Researcher: The target is a GCN5-related N-acetyltransferase from Deinococcus: MTDANVSIRLANDTDRDTVIRVFHDAGLDTDAALAEGTTYWVMERGGQAIGAIGLEHGDGASLLRGAAVVPQARQGGLGRRLVMSAINYAQGRGDRAIYMFSKGGDWGSFGFTQVPLAVVMGDIPDAPQIQAYRAKGERPGGTTWMRQLG

The starting minibinder is: SLTFEELVRRLREIAEAISRELSPEDRRELAEELFKQFGRVFERYADEISFSVSDDSFSFRLPDTDNPFVKWVLEDLLEYLRKLFRRFERR

Every structure and binding effect discussed here is computed, not measured.

Round 1 is R44E+F69L+D76N. Binder Arg44 hydrogen-bonds to the target backbone at Gly122 and Asp123, and Phe69 touches target Met121 and Arg134. Asp76 bonds to the target backbone at Leu117 and Ala118 and pairs with Arg139. Would this be a step backward?

Modeller: Yes, predicted binding worsens sharply, and no reliable placement emerges. Reversing one interface charge and removing another may be responsible. The starting design remains our reference, the best so far, on which the next substitutions are made.

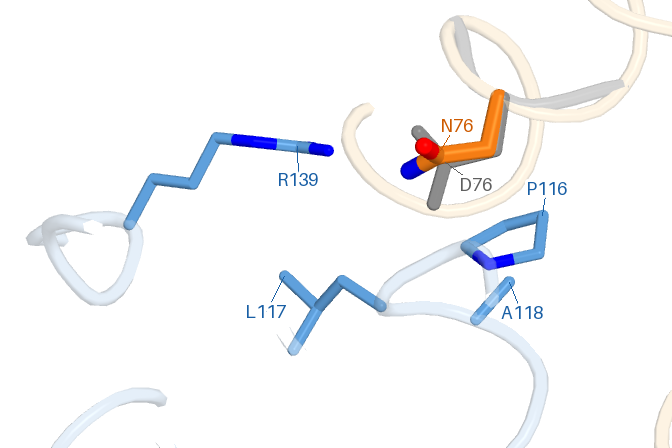
D76N overlaid on the earlier pose near target Leu117, Ala118 and Arg139, with the old side chain gray, the new orange and target residues blue. Each close-up shows one of several predicted models, with close polar atoms joined by dashes; some don't hold up in repeat predictions, and the text doesn't count them.

Researcher: Next is F38L+R40W+V41A. Binder Phe38 rests against target Pro116 and Ala118, Arg40 forms a salt bridge with target Asp123, and Val41 touches Ala118. Does it help, hurt, or do neither?

Modeller: It hurts predicted binding badly, leaving the binder's position uncertain. Two smaller side chains may uncover the patch around Ala118, while tryptophan cannot keep the salt bridge.

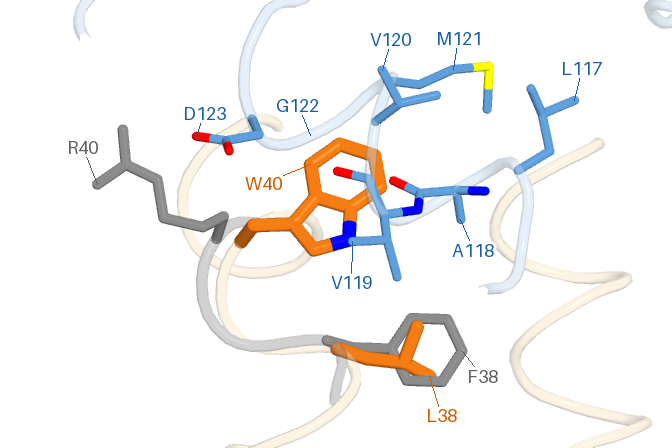
R40W+F38L overlaid on the earlier pose near target Ala118, Val119 and Asp123.

Researcher: In R40N+Y45F+D76N, binder Arg40 and Asp76 start with salt bridges, while Tyr45 grazes target Met121, Gly122, Pro125 and Arg134. A gain or a loss?

Modeller: A large predicted loss, without a dependable pose. Neutral asparagines cannot form either salt bridge, which is a plausible cause.

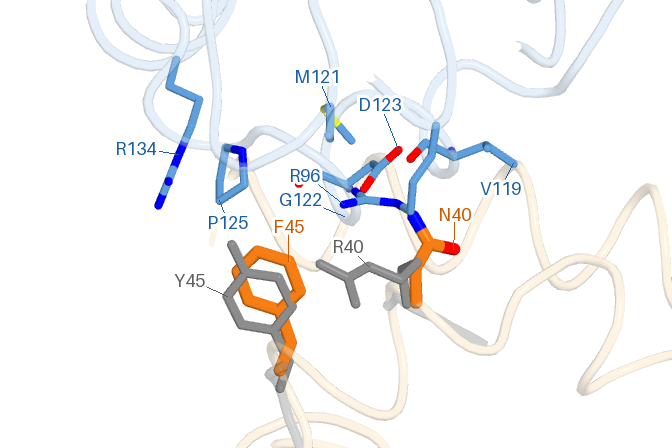
R40N+Y45F overlaid on the earlier pose near target Met121, Asp123 and Arg134.

Researcher: Binder Gln37 touches target Pro116, Phe69 meets target Met121 and Arg134, and Val73 skims target Ala118 and Met121. In the model, does Q37Y+F69L+V73S tighten or loosen the complex?

Modeller: It loosens it greatly, and the binder finds no clear position. Polar serine may suit that nonpolar patch poorly, but the three effects cannot be separated.

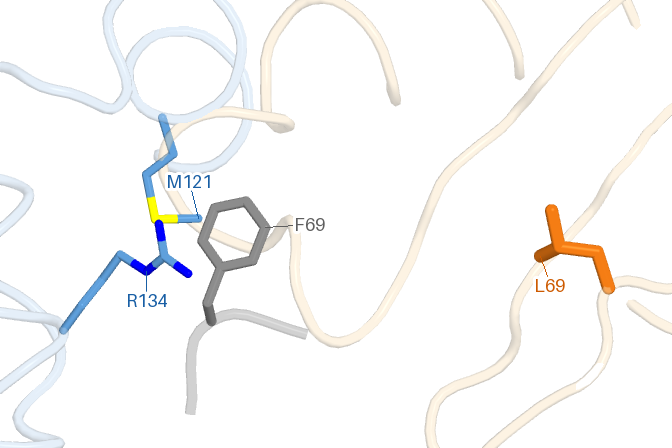
F69L overlaid on the earlier pose near target Met121 and Arg134.

Researcher: Q37L+N67D changes binder Gln37, against target Pro116, and loop residue Asn67, which has no steady partner. Would that be a step backward?

Modeller: No, a predicted step forward, and it becomes the reference. Leu37 reaches target Val119 as well as Pro116, and Asp67 forms a salt bridge with target Arg134. Both wider hydrophobic contact and the new charge pair could contribute.

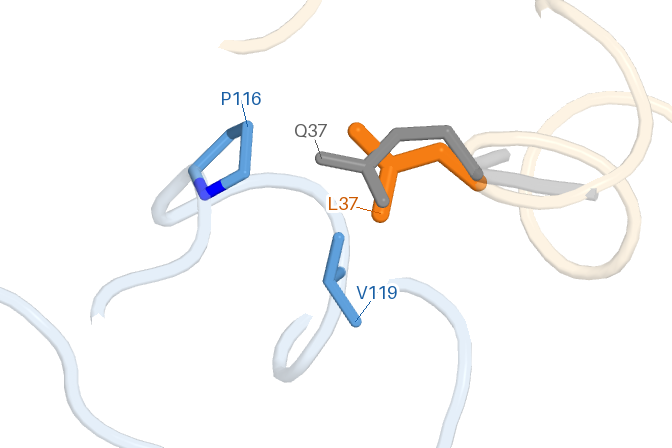
Q37L beside target Pro116 and Val119.

Researcher: Binder Arg40 pairs with target Asp123 but lies near the target's positive Arg96. Tyr45 brushes target Met121, and Val73 now sits against target Ala118. How does R40K+Y45F+V73I rate?

Modeller: It helps predicted binding, and all three substitutions carry forward. Ile73 adds contact with Met121, Phe45 stays in light contact, and Lys40 touches target Gly122 but lacks the salt bridge. Isoleucine's extra carbon may fill the interface better, though it is not isolated here.

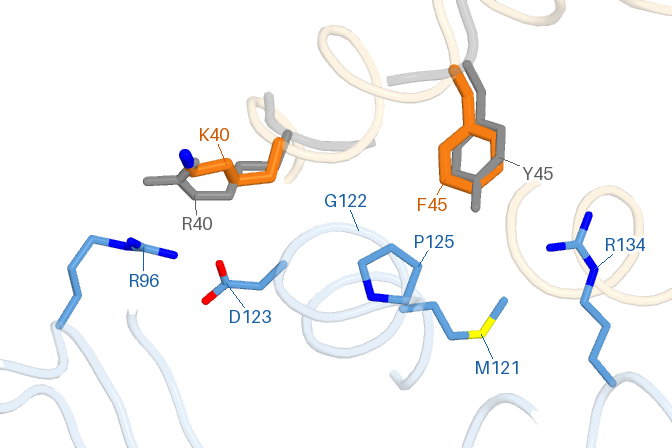
R40K+Y45F beside target Arg96, Met121, Gly122 and Asp123.

Researcher: Binder Val41 touches target Ala118, while Arg44 and Asp76 bond to the target backbone. Would V41N+R44Q+D76E be a gain or a loss?

Modeller: A heavy predicted loss, with no trustworthy placement. Glutamate keeps the charge but may be too long for aspartate's backbone hydrogen bonds. The other two substitutions could also cost something.

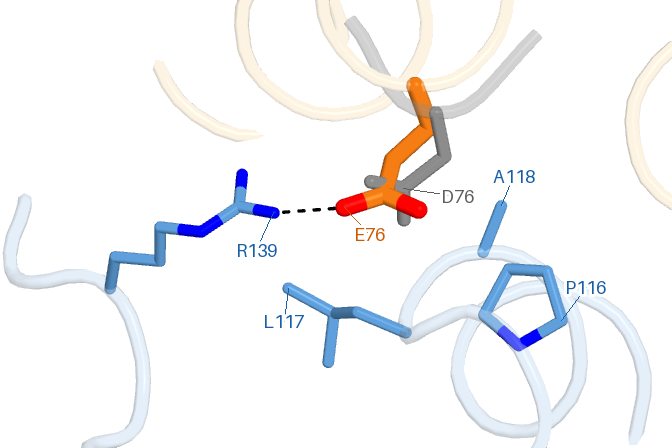
D76E beside target Leu117, Ala118 and Arg139.

Researcher: Binder Pro68 touches target Gly137. Trp72 lies among target Leu117, Met121, Tyr133, Arg134 and the loop from Gly137 to Pro140. Does P68S+W72N tighten or loosen the modelled complex?

Modeller: It loosens it considerably. Asn72 retains only target Arg139, Ser68 hardly reaches Gly137, and binder Ile73 loses Met121. The likeliest reason is that a small amide cannot replace the broad indole ring.

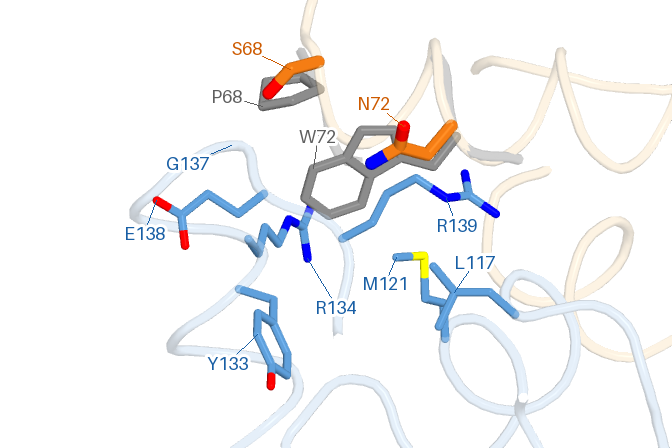
W72N+P68S beside target Leu117, Met121, Gly137 and Arg139.

Researcher: V41M+R44K changes binder Val41, against target Ala118, and Arg44, which reaches target Gly122, Asp123 and Pro125. A step backward?

Modeller: No, more like standing still in the prediction, so the reference stays. Lys44 keeps Pro125 but loses the hydrogen bonds, Met41 makes only glancing contact, and Lys40 leaves Gly122. Binder Phe38 gains target Val119, perhaps compensating.

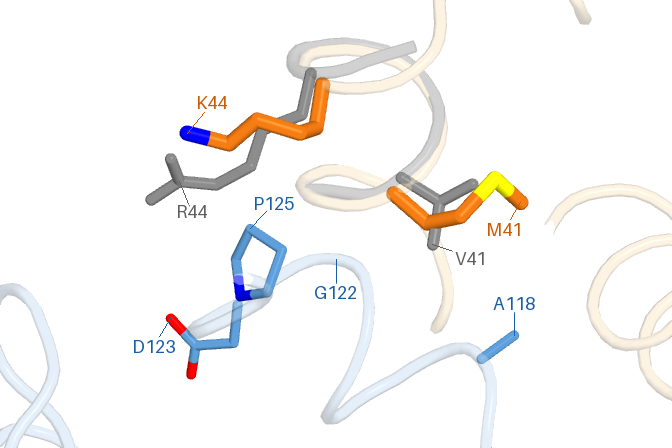
R44K+V41M beside target Ala118, Gly122, Asp123 and Pro125.

Researcher: Binder Lys40 touches target Gly122, and Asp76 engages target Pro116, Leu117, Ala118 and Arg139. Is K40T+D76N helpful, harmful or neutral?

Modeller: Very harmful to predicted binding, and the pose becomes unreliable. Every variant replacing Asp76 has fared this way, suggesting that its charge and length both matter, although it never changes alone.

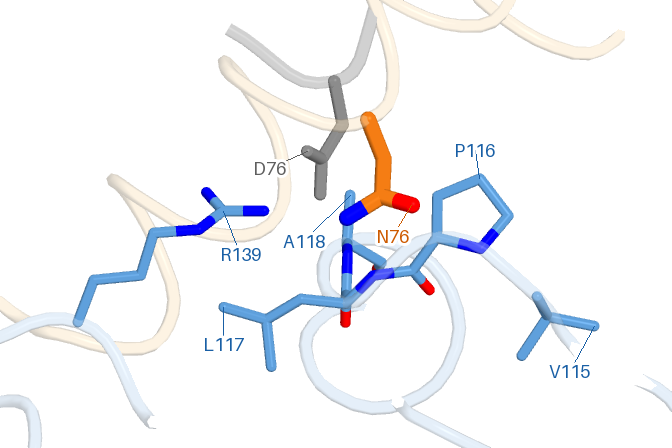
D76N overlaid on the earlier pose near target Pro116, Leu117, Ala118 and Arg139.

Researcher: Binder Leu37 covers target Pro116 and Val119, and Arg44 bonds to target Gly122 and Asp123. Is L37D+R44S a gain or a loss?

Modeller: Neither, as predicted, and the reference stands. Ser44 keeps a hydrogen bond to Gly122, while Asp37 merely grazes Val119. Binder Phe38, Asp67 and Pro68 also lose interactions, so the contacts do not explain the tie.

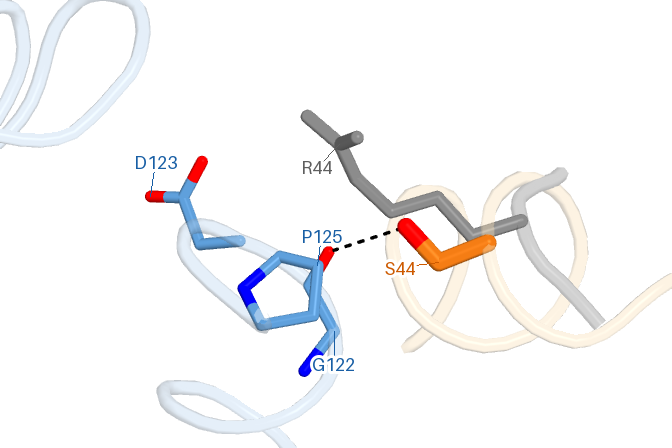
R44S beside target Gly122, Asp123 and Pro125.

Researcher: Binder Ser23, in a loop, has no steady partner. Val41 touches target Ala118, and Phe69 now meets target Met121, Pro125, Ile130 and Arg134. Does S23N+V41A+F69A tighten or loosen the modelled complex?

Modeller: It tightens it, giving a new reference. Asn23 stays unengaged, Ala41 makes faint contact, and Ala69 keeps only Arg134. Binder Trp72 loses target Gly137, but Lys40 gains a salt bridge to target Asp123 and Phe45 settles against Met121. Smaller side chains may let the helices seat differently.

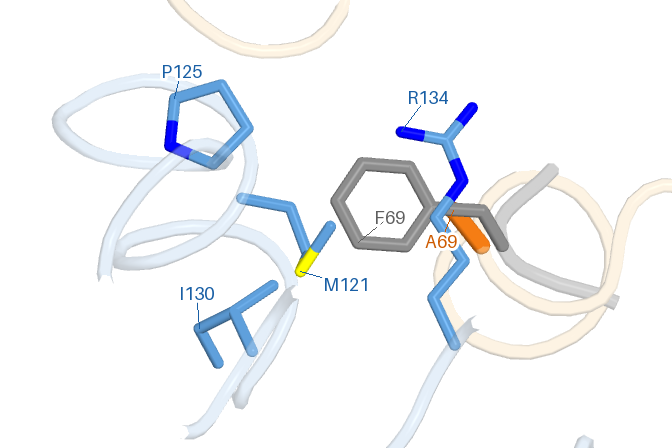
F69A beside target Met121, Pro125, Ile130 and Arg134.

Researcher: Binder Leu37 covers target Pro116 and Val119, Lys40 pairs with target Asp123, and Ala69 touches target Arg134. Would L37I+K40R+A69G be a step backward?

Modeller: No, predicted binding holds about level, and the reference is kept. Ile37 retains Pro116, Arg40 touches Asp123 without a salt bridge, and Gly69 skims Arg134. These small losses appear tolerable.

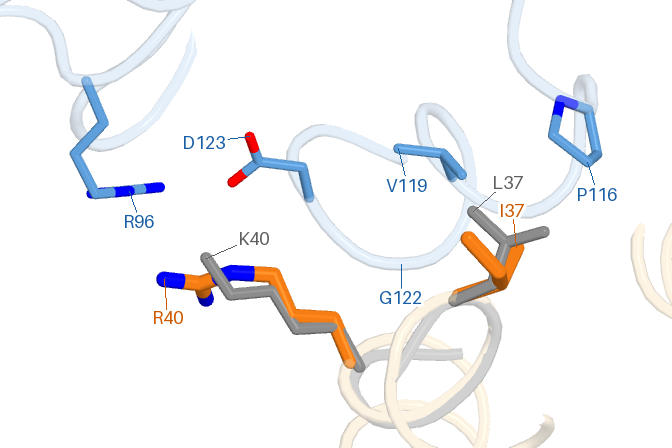
K40R+L37I beside target Pro116, Val119 and Asp123.

Researcher: E33R+E43R changes two glutamates in the binder's second helix, neither in steady contact with the target. Does it help or hurt?

Modeller: It is neutral in the prediction and is not kept. Neither arginine finds a lasting partner, which probably explains why the charge reversals matter little.

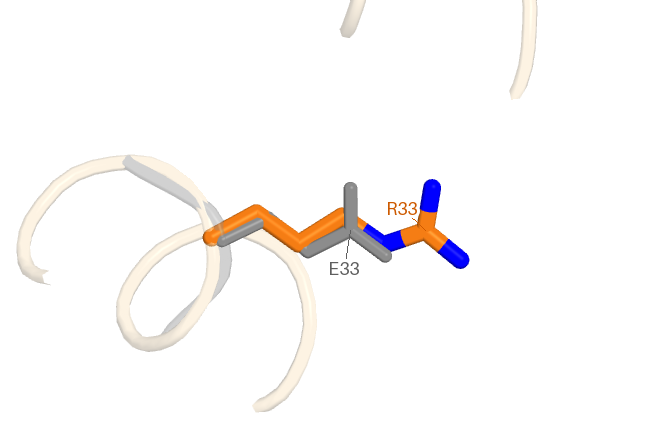
E33R, with no target residue close enough to draw.

Researcher: Binder Phe45 rests on target Met121, and Glu75 forms a salt bridge with target Arg139. Would F45N+E75D be a gain or a loss?

Modeller: A large predicted loss. Asn45 loses steady contact and Asp75 scarcely reaches Arg139, although binder Trp72 regains target Gly137. Removing a hydrophobic ring and shortening the acid could each be costly.

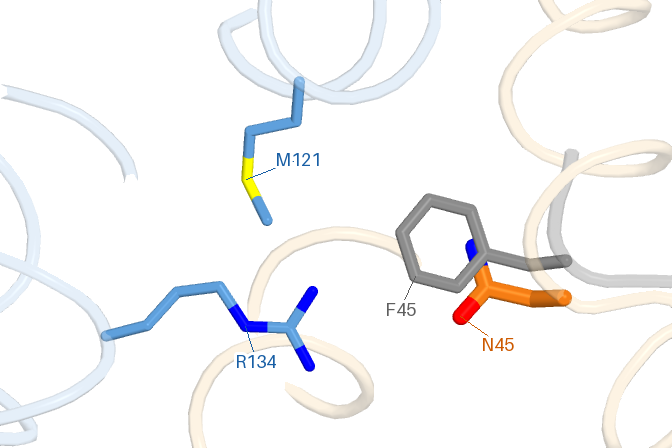
F45N beside target Met121 and Arg134.

Researcher: Which design is best overall?

Modeller: The round 12 reference, predicted to be far better than the start, with a confidently modelled interface. It carries S23N+Q37L+R40K+V41A+Y45F+N67D+F69A+V73I: SLTFEELVRRLREIAEAISRELNPEDRRELAEELFKLFGKAFERFADEISFSVSDDSFSFRLPDTDDPAVKWILEDLLEYLRKLFRRFERR

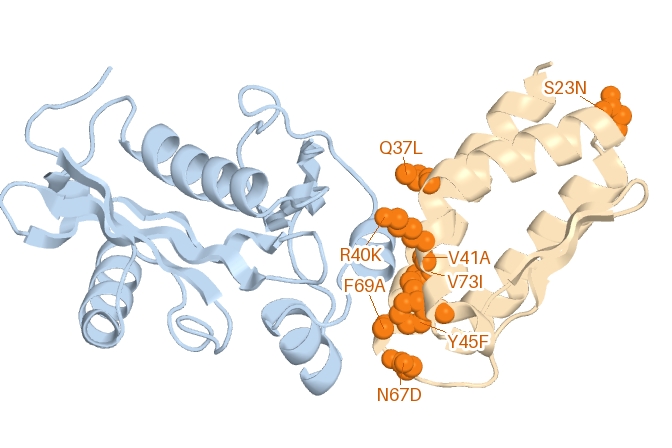
The final complex, with the target pale blue, the binder pale orange and side chains that differ from the start as orange spheres.

Researcher: What does this target want from a binder?

Modeller: Substitutions always come in groups here, so individual roles are inferred. On the binder's third helix, the predictions favor a broad aromatic, Trp72, a short acid, Asp76, for the target backbone and Arg139, and a longer acid, Glu75, that also reaches Arg139.

They favor hydrophobic side chains at binder positions 37, 38, 45 and 73, covering target Pro116, Ala118, Val119 and Met121, alongside small residues at 41 and 69. Binder Lys40 and Asp67 complement target Asp123 and Arg134. Positions 37, 40 and 44 tolerate some variety, while the charges at 33 and 43 seem unimportant. The predictions argue against replacing Asp76, shrinking Trp72, or making position 45 polar while shortening Glu75.